Q: The target is a HotDog ACOT-type domain-containing protein, possibly just one domain of it.

Target sequence: MDLKNMGEPKIKIVAMPRDTNPAGNIFGGWILAQIDKAGAVAAREVAPIRVVTISFKEVIFKEPVFVGDLVSCYAKIIGVGKTSIRVKVDVIVQRLNEDNKVVKIPVTSAEVTYVSVDRAGNKRVIDEDLKKLCGF

Starting minibinder: GKLTVEEIREEYEAVIEKYLDEPDDIAYAREAFDEAVERAKKGEEVVLPIGAEPGDPSKWIHFYASDIN

In silico complex, binder last:
Amino acid sequence: MDLKNMGEPKIKIVAMPRDTNPAGNIFGGWILAQIDKAGAVAAREVAPIRVVTISFKEVIFKEPVFVGDLVSCYAKIIGVGKTSIRVKVDVIVQRLNEDNKVVKIPVTSAEVTYVSVDRAGNKRVIDEDLKKLCGF
Amino acid sequence: GKLTVEEIREEYEAVIEKYLDEPDDIAYAREAFDEAVERAKKGEEVVLPIGAEPGDPSKWIHFYASDIN
Repeated sequence: MDLKNMGEPKIKIVAMPRDTNPAGNIFGGWILAQIDKAGAVAAREVAPIRVVTISFKEVIFKEPVFVGDLVSCYAKIIGVGKTSIRVKVDVIVQRLNEDNKVVKIPVTSAEVTYVSVDRAGNKRVIDEDLKKLCGF
Repeated sequence: GKLTVEEIREEYEAVIEKYLDEPDDIAYAREAFDEAVERAKKGEEVVLPIGAEPGDPSKWIHFYASDIN
């Protein structure tokens, strides 16, 4: 994961006490929801009406997220089919370490598959012009 | 109730059949399911989307190690 060349995040959000489970840990489902939303934001470049989420594959290590972390999700389309979009999402947190210095910590990386749909939820073929503009 | 891994697989296959047409996407989704099962066997918290709106985990399937054995 190359922290210097990631561009602008699709999601940037502070993890809050309300996002914890009863034990006080940031809920894993909350992290996955941020990944999913970030990937969907990226997918709108080729699927501007709506998308539905089909699958996740987490690809690398998983570090904990704590209350107060600034969570950034970076999302990039890595493949476009007839109606499907594959997006890579990288999650980075910023926090203060024990010496009160800001550090950036890679949390996880995932690949998410979306399908383009219309407002009624029916599959919608991706516009070839949009596919081409995104390099596919 | 609690769903078995086989019941969860059946629901996931229905989502695949509804939304995916291309063999590579279908294979990828099936691999994602198999990897989720293996991670859950190792004690990881695992969730799978099932054709839901992005970021709405209320419709995701949650796996626990006890559900697999």

A: All structures and outcomes here are computed, not measured, with each effect drawn from comparing predicted interfaces.

Q: What does p.Glu35Gln do in the binder's second helix?

A: It makes no real difference in silico. Glu35 lies against target Lys57 and forms a salt bridge with it, whereas neutral Gln35 hydrogen-bonds to the backbone of target Glu58. One polar contact seems to offset the other, and the starting sequence remains the working design.

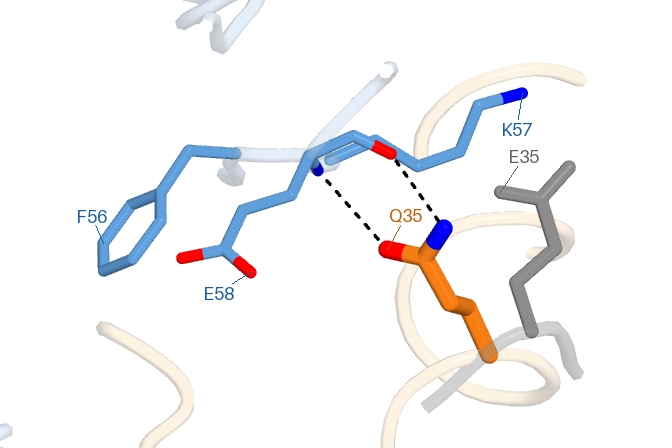
The binder's p.Glu35Gln near target Lys57 and Glu58, with the old side chain gray, the new one orange and target residues blue. Dashes in these pictures mark polar contacts in a single prediction; the description keeps to bonds found in a majority of the models.

Q: And p.Glu22Asp, in the loop between the helices?

A: The variant performs about the same, so Glu22 stays. The shorter aspartate gives up a hydrogen bond to the backbone of target Lys82, while binder Pro57 gains contact with target Ala33. That bond looks dispensable.

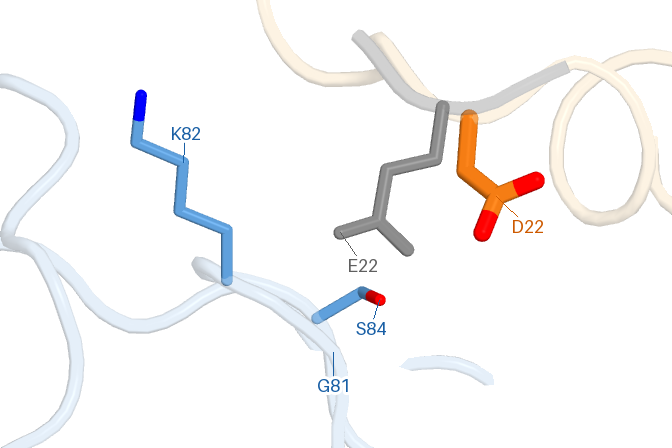
Substitution p.Glu22Asp beside target Gly81, Lys82 and Ser84.

Q: How does p.Glu31Ala/p.Pro49His fare?

A: It underperforms in silico and is dropped. Alanine removes the second helix's Glu31 salt bridge to target Lys57. In the loop, His49 keeps proline's contacts with target Thr53 and Phe56 but trades Ser55 for Asp36, and binder Trp60 loses touch with target Leu32 and Asp36. Either substitution could be responsible.

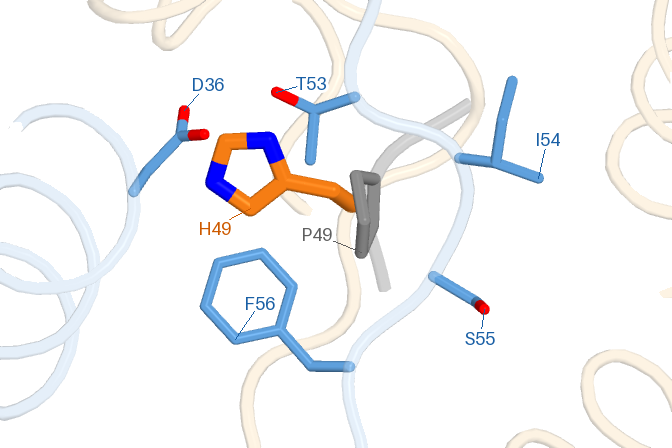
Substitution p.Pro49His with target Asp36 and Thr53 through Phe56.

Q: What about p.Trp60Lys?

A: The prediction is essentially unchanged, and Trp60 is retained. This loop tryptophan covers target Leu32, Ala33, Asp36 and Phe56, while lysine just forms a salt bridge with Asp36. Charge pairing apparently compensates for the lost aromatic surface.

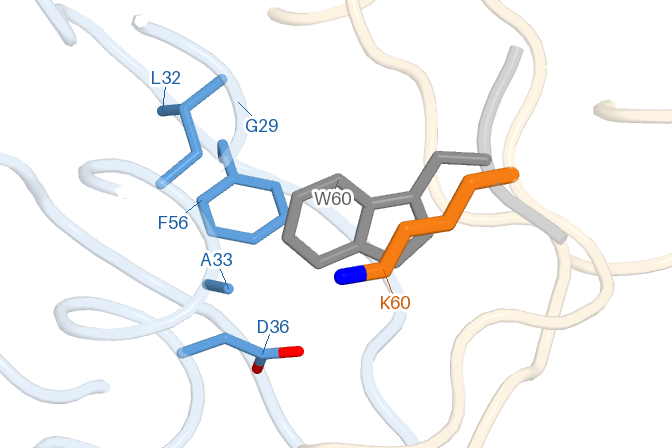
Substitution p.Trp60Lys among target Leu32, Ala33, Asp36 and Phe56.

Q: What happens with p.Gly51Ser?

A: It comes out level with the working design and is not adopted. Ser51 preserves the loop's backbone-to-backbone hydrogen bond with target Thr53, although binder Ala52 loses its own. Binder Glu22 gains a bond to target Ser84. A small side chain seems tolerable at 51.

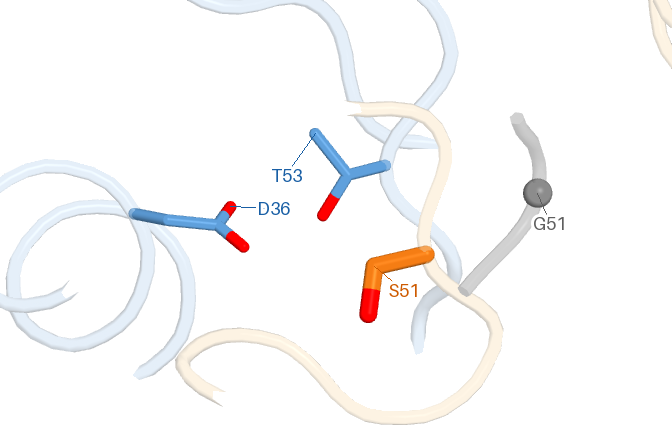
Substitution p.Gly51Ser near target Asp36 and Thr53, with the old binder superimposed on the new pose.

Q: And p.Tyr28Asn/p.Pro57Glu?

A: This pair outperforms in silico and becomes the working design. In the second helix, Tyr28 rests against target Lys57 and Arg86 and hydrogen-bonds to Glu111. The smaller Asn28 still meets Arg86 but bonds to target Thr113 instead. In the loop, Glu57 reaches target Ala33, where proline has no lasting contact. A compact amide may suit the polar strand surface, but the credit cannot be divided between the substitutions.

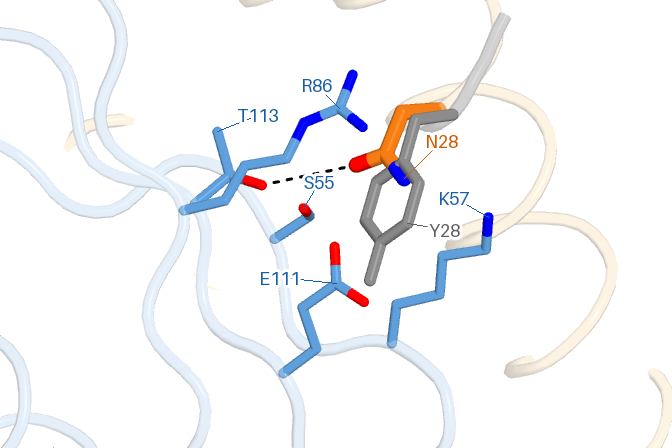
Substitution p.Tyr28Asn facing target Lys57, Arg86, Glu111 and Thr113.

Q: From there, what does p.Asn28Glu/p.Glu45Arg do?

A: It underperforms in silico, so neither is kept. Glu28 loses the bond to target Thr113 and only grazes Lys57 and Arg86, despite their opposite charge. Loop residue Glu45 nestles against target Phe27 and Gly28 and bonds to the Gly28 backbone, while Arg45 makes no stable contact. Both losses could matter.

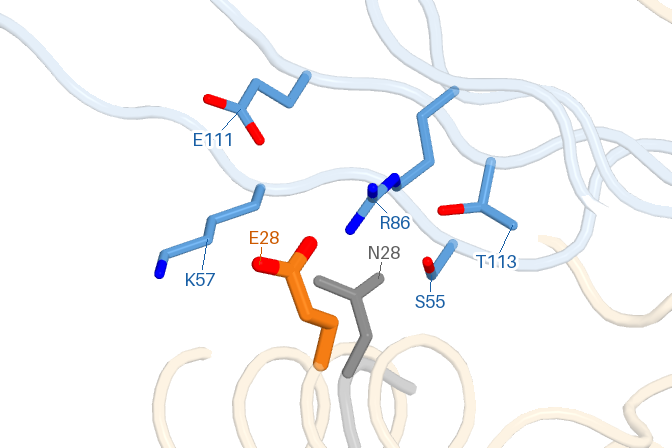
Substitution p.Asn28Glu with target Lys57, Arg86 and Thr113.

Q: How about p.Arg39Lys/p.Gly55Leu?

A: The variant underperforms by a wide margin in silico and is discarded. In the second helix, Lys39 swaps arginine's contact with target Val59 for a salt bridge to Glu58. Leu55 loses the hydrogen bond from the Gly55 backbone to target Asp36, and binder Glu57 leaves target Ala33. The loop may need glycine's flexibility, though neither substitution is tested alone.

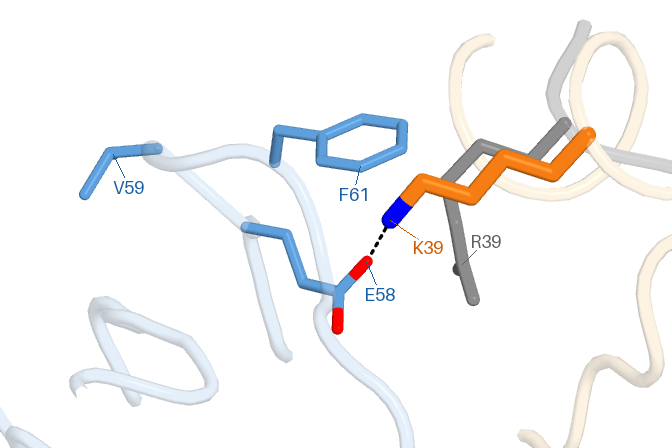
Substitution p.Arg39Lys near target Glu58, Val59 and Phe61.

Q: What does p.Glu35Gln do in this background?

A: It performs on a par with the working design, which stands. Both residues touch target Lys57 and bond to the backbone of target Glu58. Glutamine adds a further hydrogen bond to Glu58, but binder Glu31 now sits near that same negative residue, perhaps cancelling the benefit.

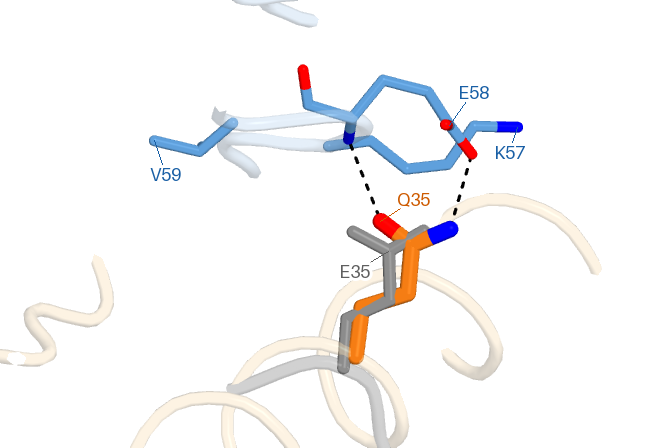
Substitution p.Glu35Gln alongside target Lys57, Glu58 and Val59.

Q: And p.Tyr19Met, in the first helix?

A: There is no appreciable change, and Tyr19 stays. Tyrosine sits on target Val52, Ile54 and Val115, and methionine keeps the latter two while reaching Lys123. This hydrophobic patch appears to accept a flexible nonpolar chain as readily as a ring.

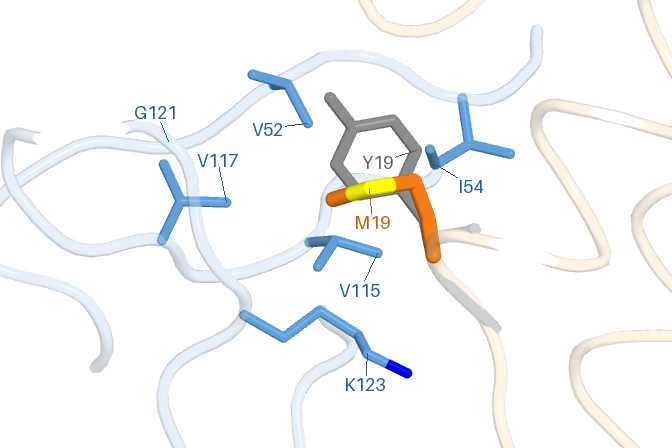
Substitution p.Tyr19Met over target Val52, Ile54, Val115 and Lys123.

Q: What comes of p.Tyr19Phe/p.Gly51Phe?

A: It strongly underperforms in silico and is set aside. Phe19 touches the same target residues as methionine, and Phe51 keeps the backbone bond to target Thr53. Elsewhere, binder Asn28 loses its bond to target Thr113, and binder Tyr12 its bond to the Ile54 backbone. Since Met19 and Ser51 are tolerated, bulk at 51 is a plausible cause, but an unproven one.

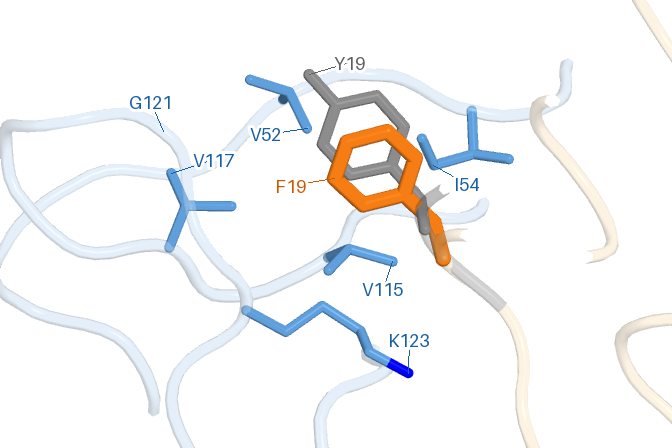
Substitution p.Tyr19Phe with target Val52, Ile54, Val115 and Lys123.

Q: What about p.Pro49Arg by itself?

A: The working design far outperforms this variant in silico, so proline remains. Pro49 lies along the target strand from Thr53 to Phe56. Of that stretch, arginine retains only Phe56, and it forms a salt bridge with target Asp36. Together with the histidine variant, this suggests that a compact, rigid fit along the strand matters more than reaching Asp36.

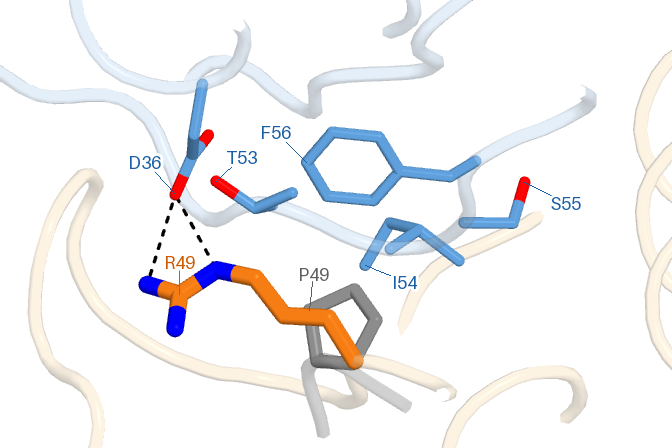
Substitution p.Pro49Arg amid target Asp36 and Thr53 through Phe56.

Q: And the neighbouring p.Ile50Leu?

A: Leucine outperforms isoleucine in silico, and this variant is now the working design. Ile50 only brushes target Thr53, and Leu50 makes similarly faint contact with Thr53 and Ile54. Binder Val47 gains contact with target Leu32, while binder Tyr12 loses its bond to the Ile54 backbone. The loop may settle more comfortably, but the contacts do not clearly explain the gain.

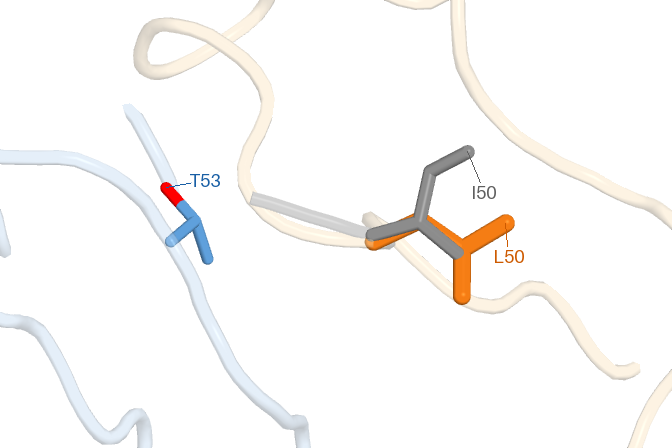
Substitution p.Ile50Leu next to target Thr53.

Q: With Leu50 in place, how does p.Glu35Gln compare?

A: The two are roughly tied, and Glu35 is kept. Glutamine replaces the like-charge approach to target Glu58 with a hydrogen bond but leaves target Lys57, which binder Glu31 now rests against. The exchanges seem to balance.

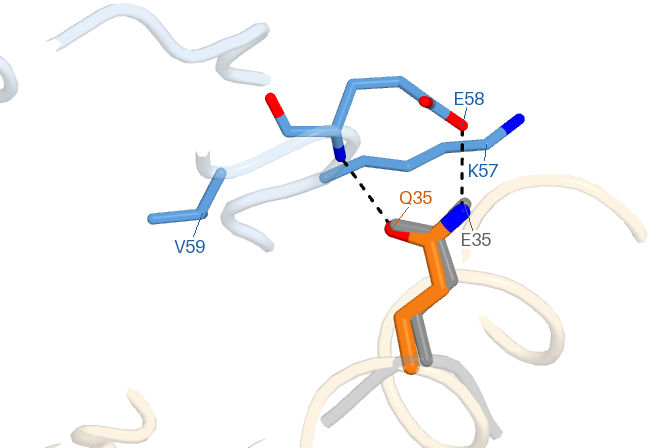
Substitution p.Glu35Gln by target Lys57, Glu58 and Val59.

Q: What is the effect of p.Glu45Gln/p.Pro54Trp?

A: Together they underperform in silico and are not carried forward. Gln45 stays close to target Phe27 and Gly28 but lacks glutamate's hydrogen bonds to the Gly28 and Gly29 backbone. In the loop, Trp54 keeps proline's contacts with target Ala40 and Val51, trades Asp36 for Lys37, and adds a backbone bond to Val51. Either the missing bonds or the added bulk could be at fault.

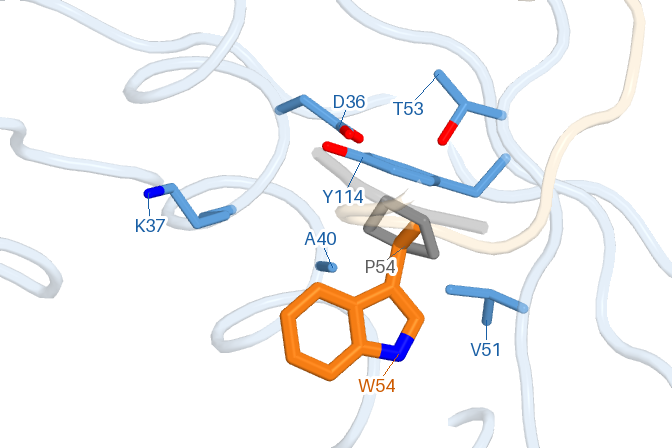
Substitution p.Pro54Trp among target Asp36, Lys37, Ala40 and Val51.

Q: And p.Glu45Met alone?

A: It underperforms in silico, leaving Glu45 in place. Methionine still touches target Gly28 but loses Phe27 and the backbone hydrogen bonds. Those glycines lie in a helix, where exposed backbone NH groups would suit a carboxylate. That inference also fits the arginine and glutamine variants, which lack such bonds too.

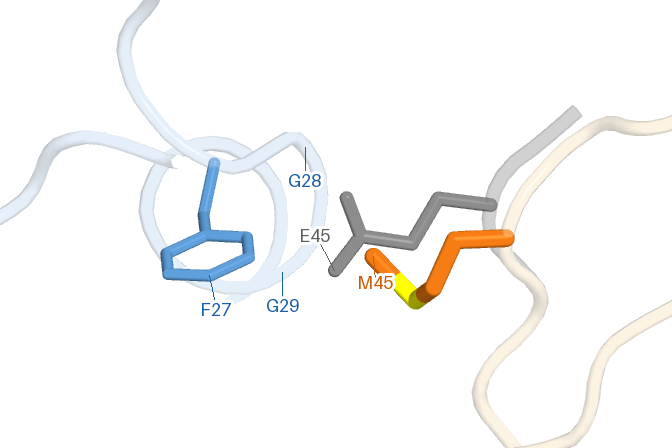
Substitution p.Glu45Met beside target Phe27, Gly28 and Gly29.

Q: How does p.Glu35Gln/p.Lys59Gly fare?

A: It roughly matches the working design and is not taken up. Gln35 holds on to target Lys57 and hydrogen-bonds to Glu58, while neither lysine nor glycine at loop position 59 steadily engages the target. Binder Tyr12 regains its bond to the target Ile54 backbone, without evident benefit.

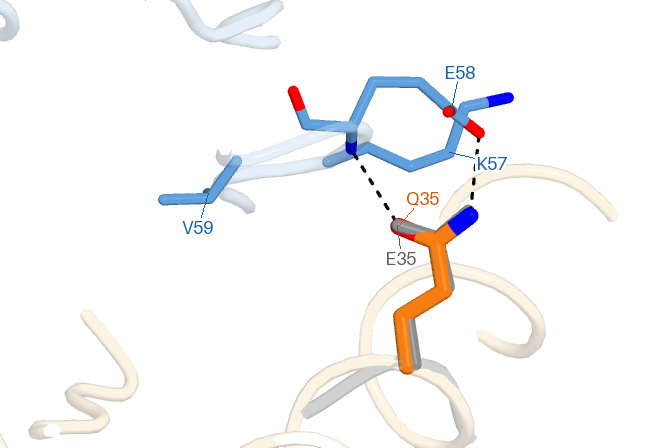
Substitution p.Glu35Gln with target Lys57, Glu58 and Val59.

Q: Which design is best overall?

A: The one carrying p.Tyr28Asn/p.Ile50Leu/p.Pro57Glu. It far outperforms the starting design in silico, and its interface is predicted with confidence.

Its sequence: GKLTVEEIREEYEAVIEKYLDEPDDIANAREAFDEAVERAKKGEEVVLPLGAEPGDESKWIHFYASDIN

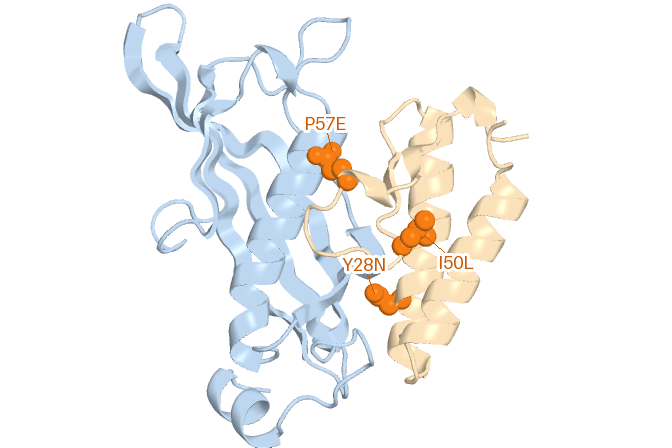
The final complex, with the target pale blue, the binder pale orange and side chains that differ from the start as orange spheres.

Q: What does this target want from a binder?

A: The predictions favor a loop that hugs the target strand from Thr53 to Phe56. That means proline at binder position 49, leucine at 50, and a small residue at 51 whose backbone pairs with target Thr53. They also favor glutamate at 45, bonding to the backbone of target Gly28 and Gly29. Asn28 with Glu57 is preferred as a pair, reaching target Thr113 and Ala33 respectively.

Binder position 19 covers the hydrophobic patch around target Ile54 and Val115 with either tyrosine or methionine. Position 35 accepts glutamate or glutamine, and 60 tryptophan or lysine. Binder Asp21, Asp25, Glu31 and Glu53 form modelled salt bridges with target Lys123, Arg86, Lys57 and Arg50, though none is tested alone.

The clearest things to avoid are arginine at 49 and methionine at 45. Bulky residues at 51, 54 and 55 also look unfavorable, on evidence from paired substitutions only. A new salt bridge is not expected to help if it costs the loop its close fit.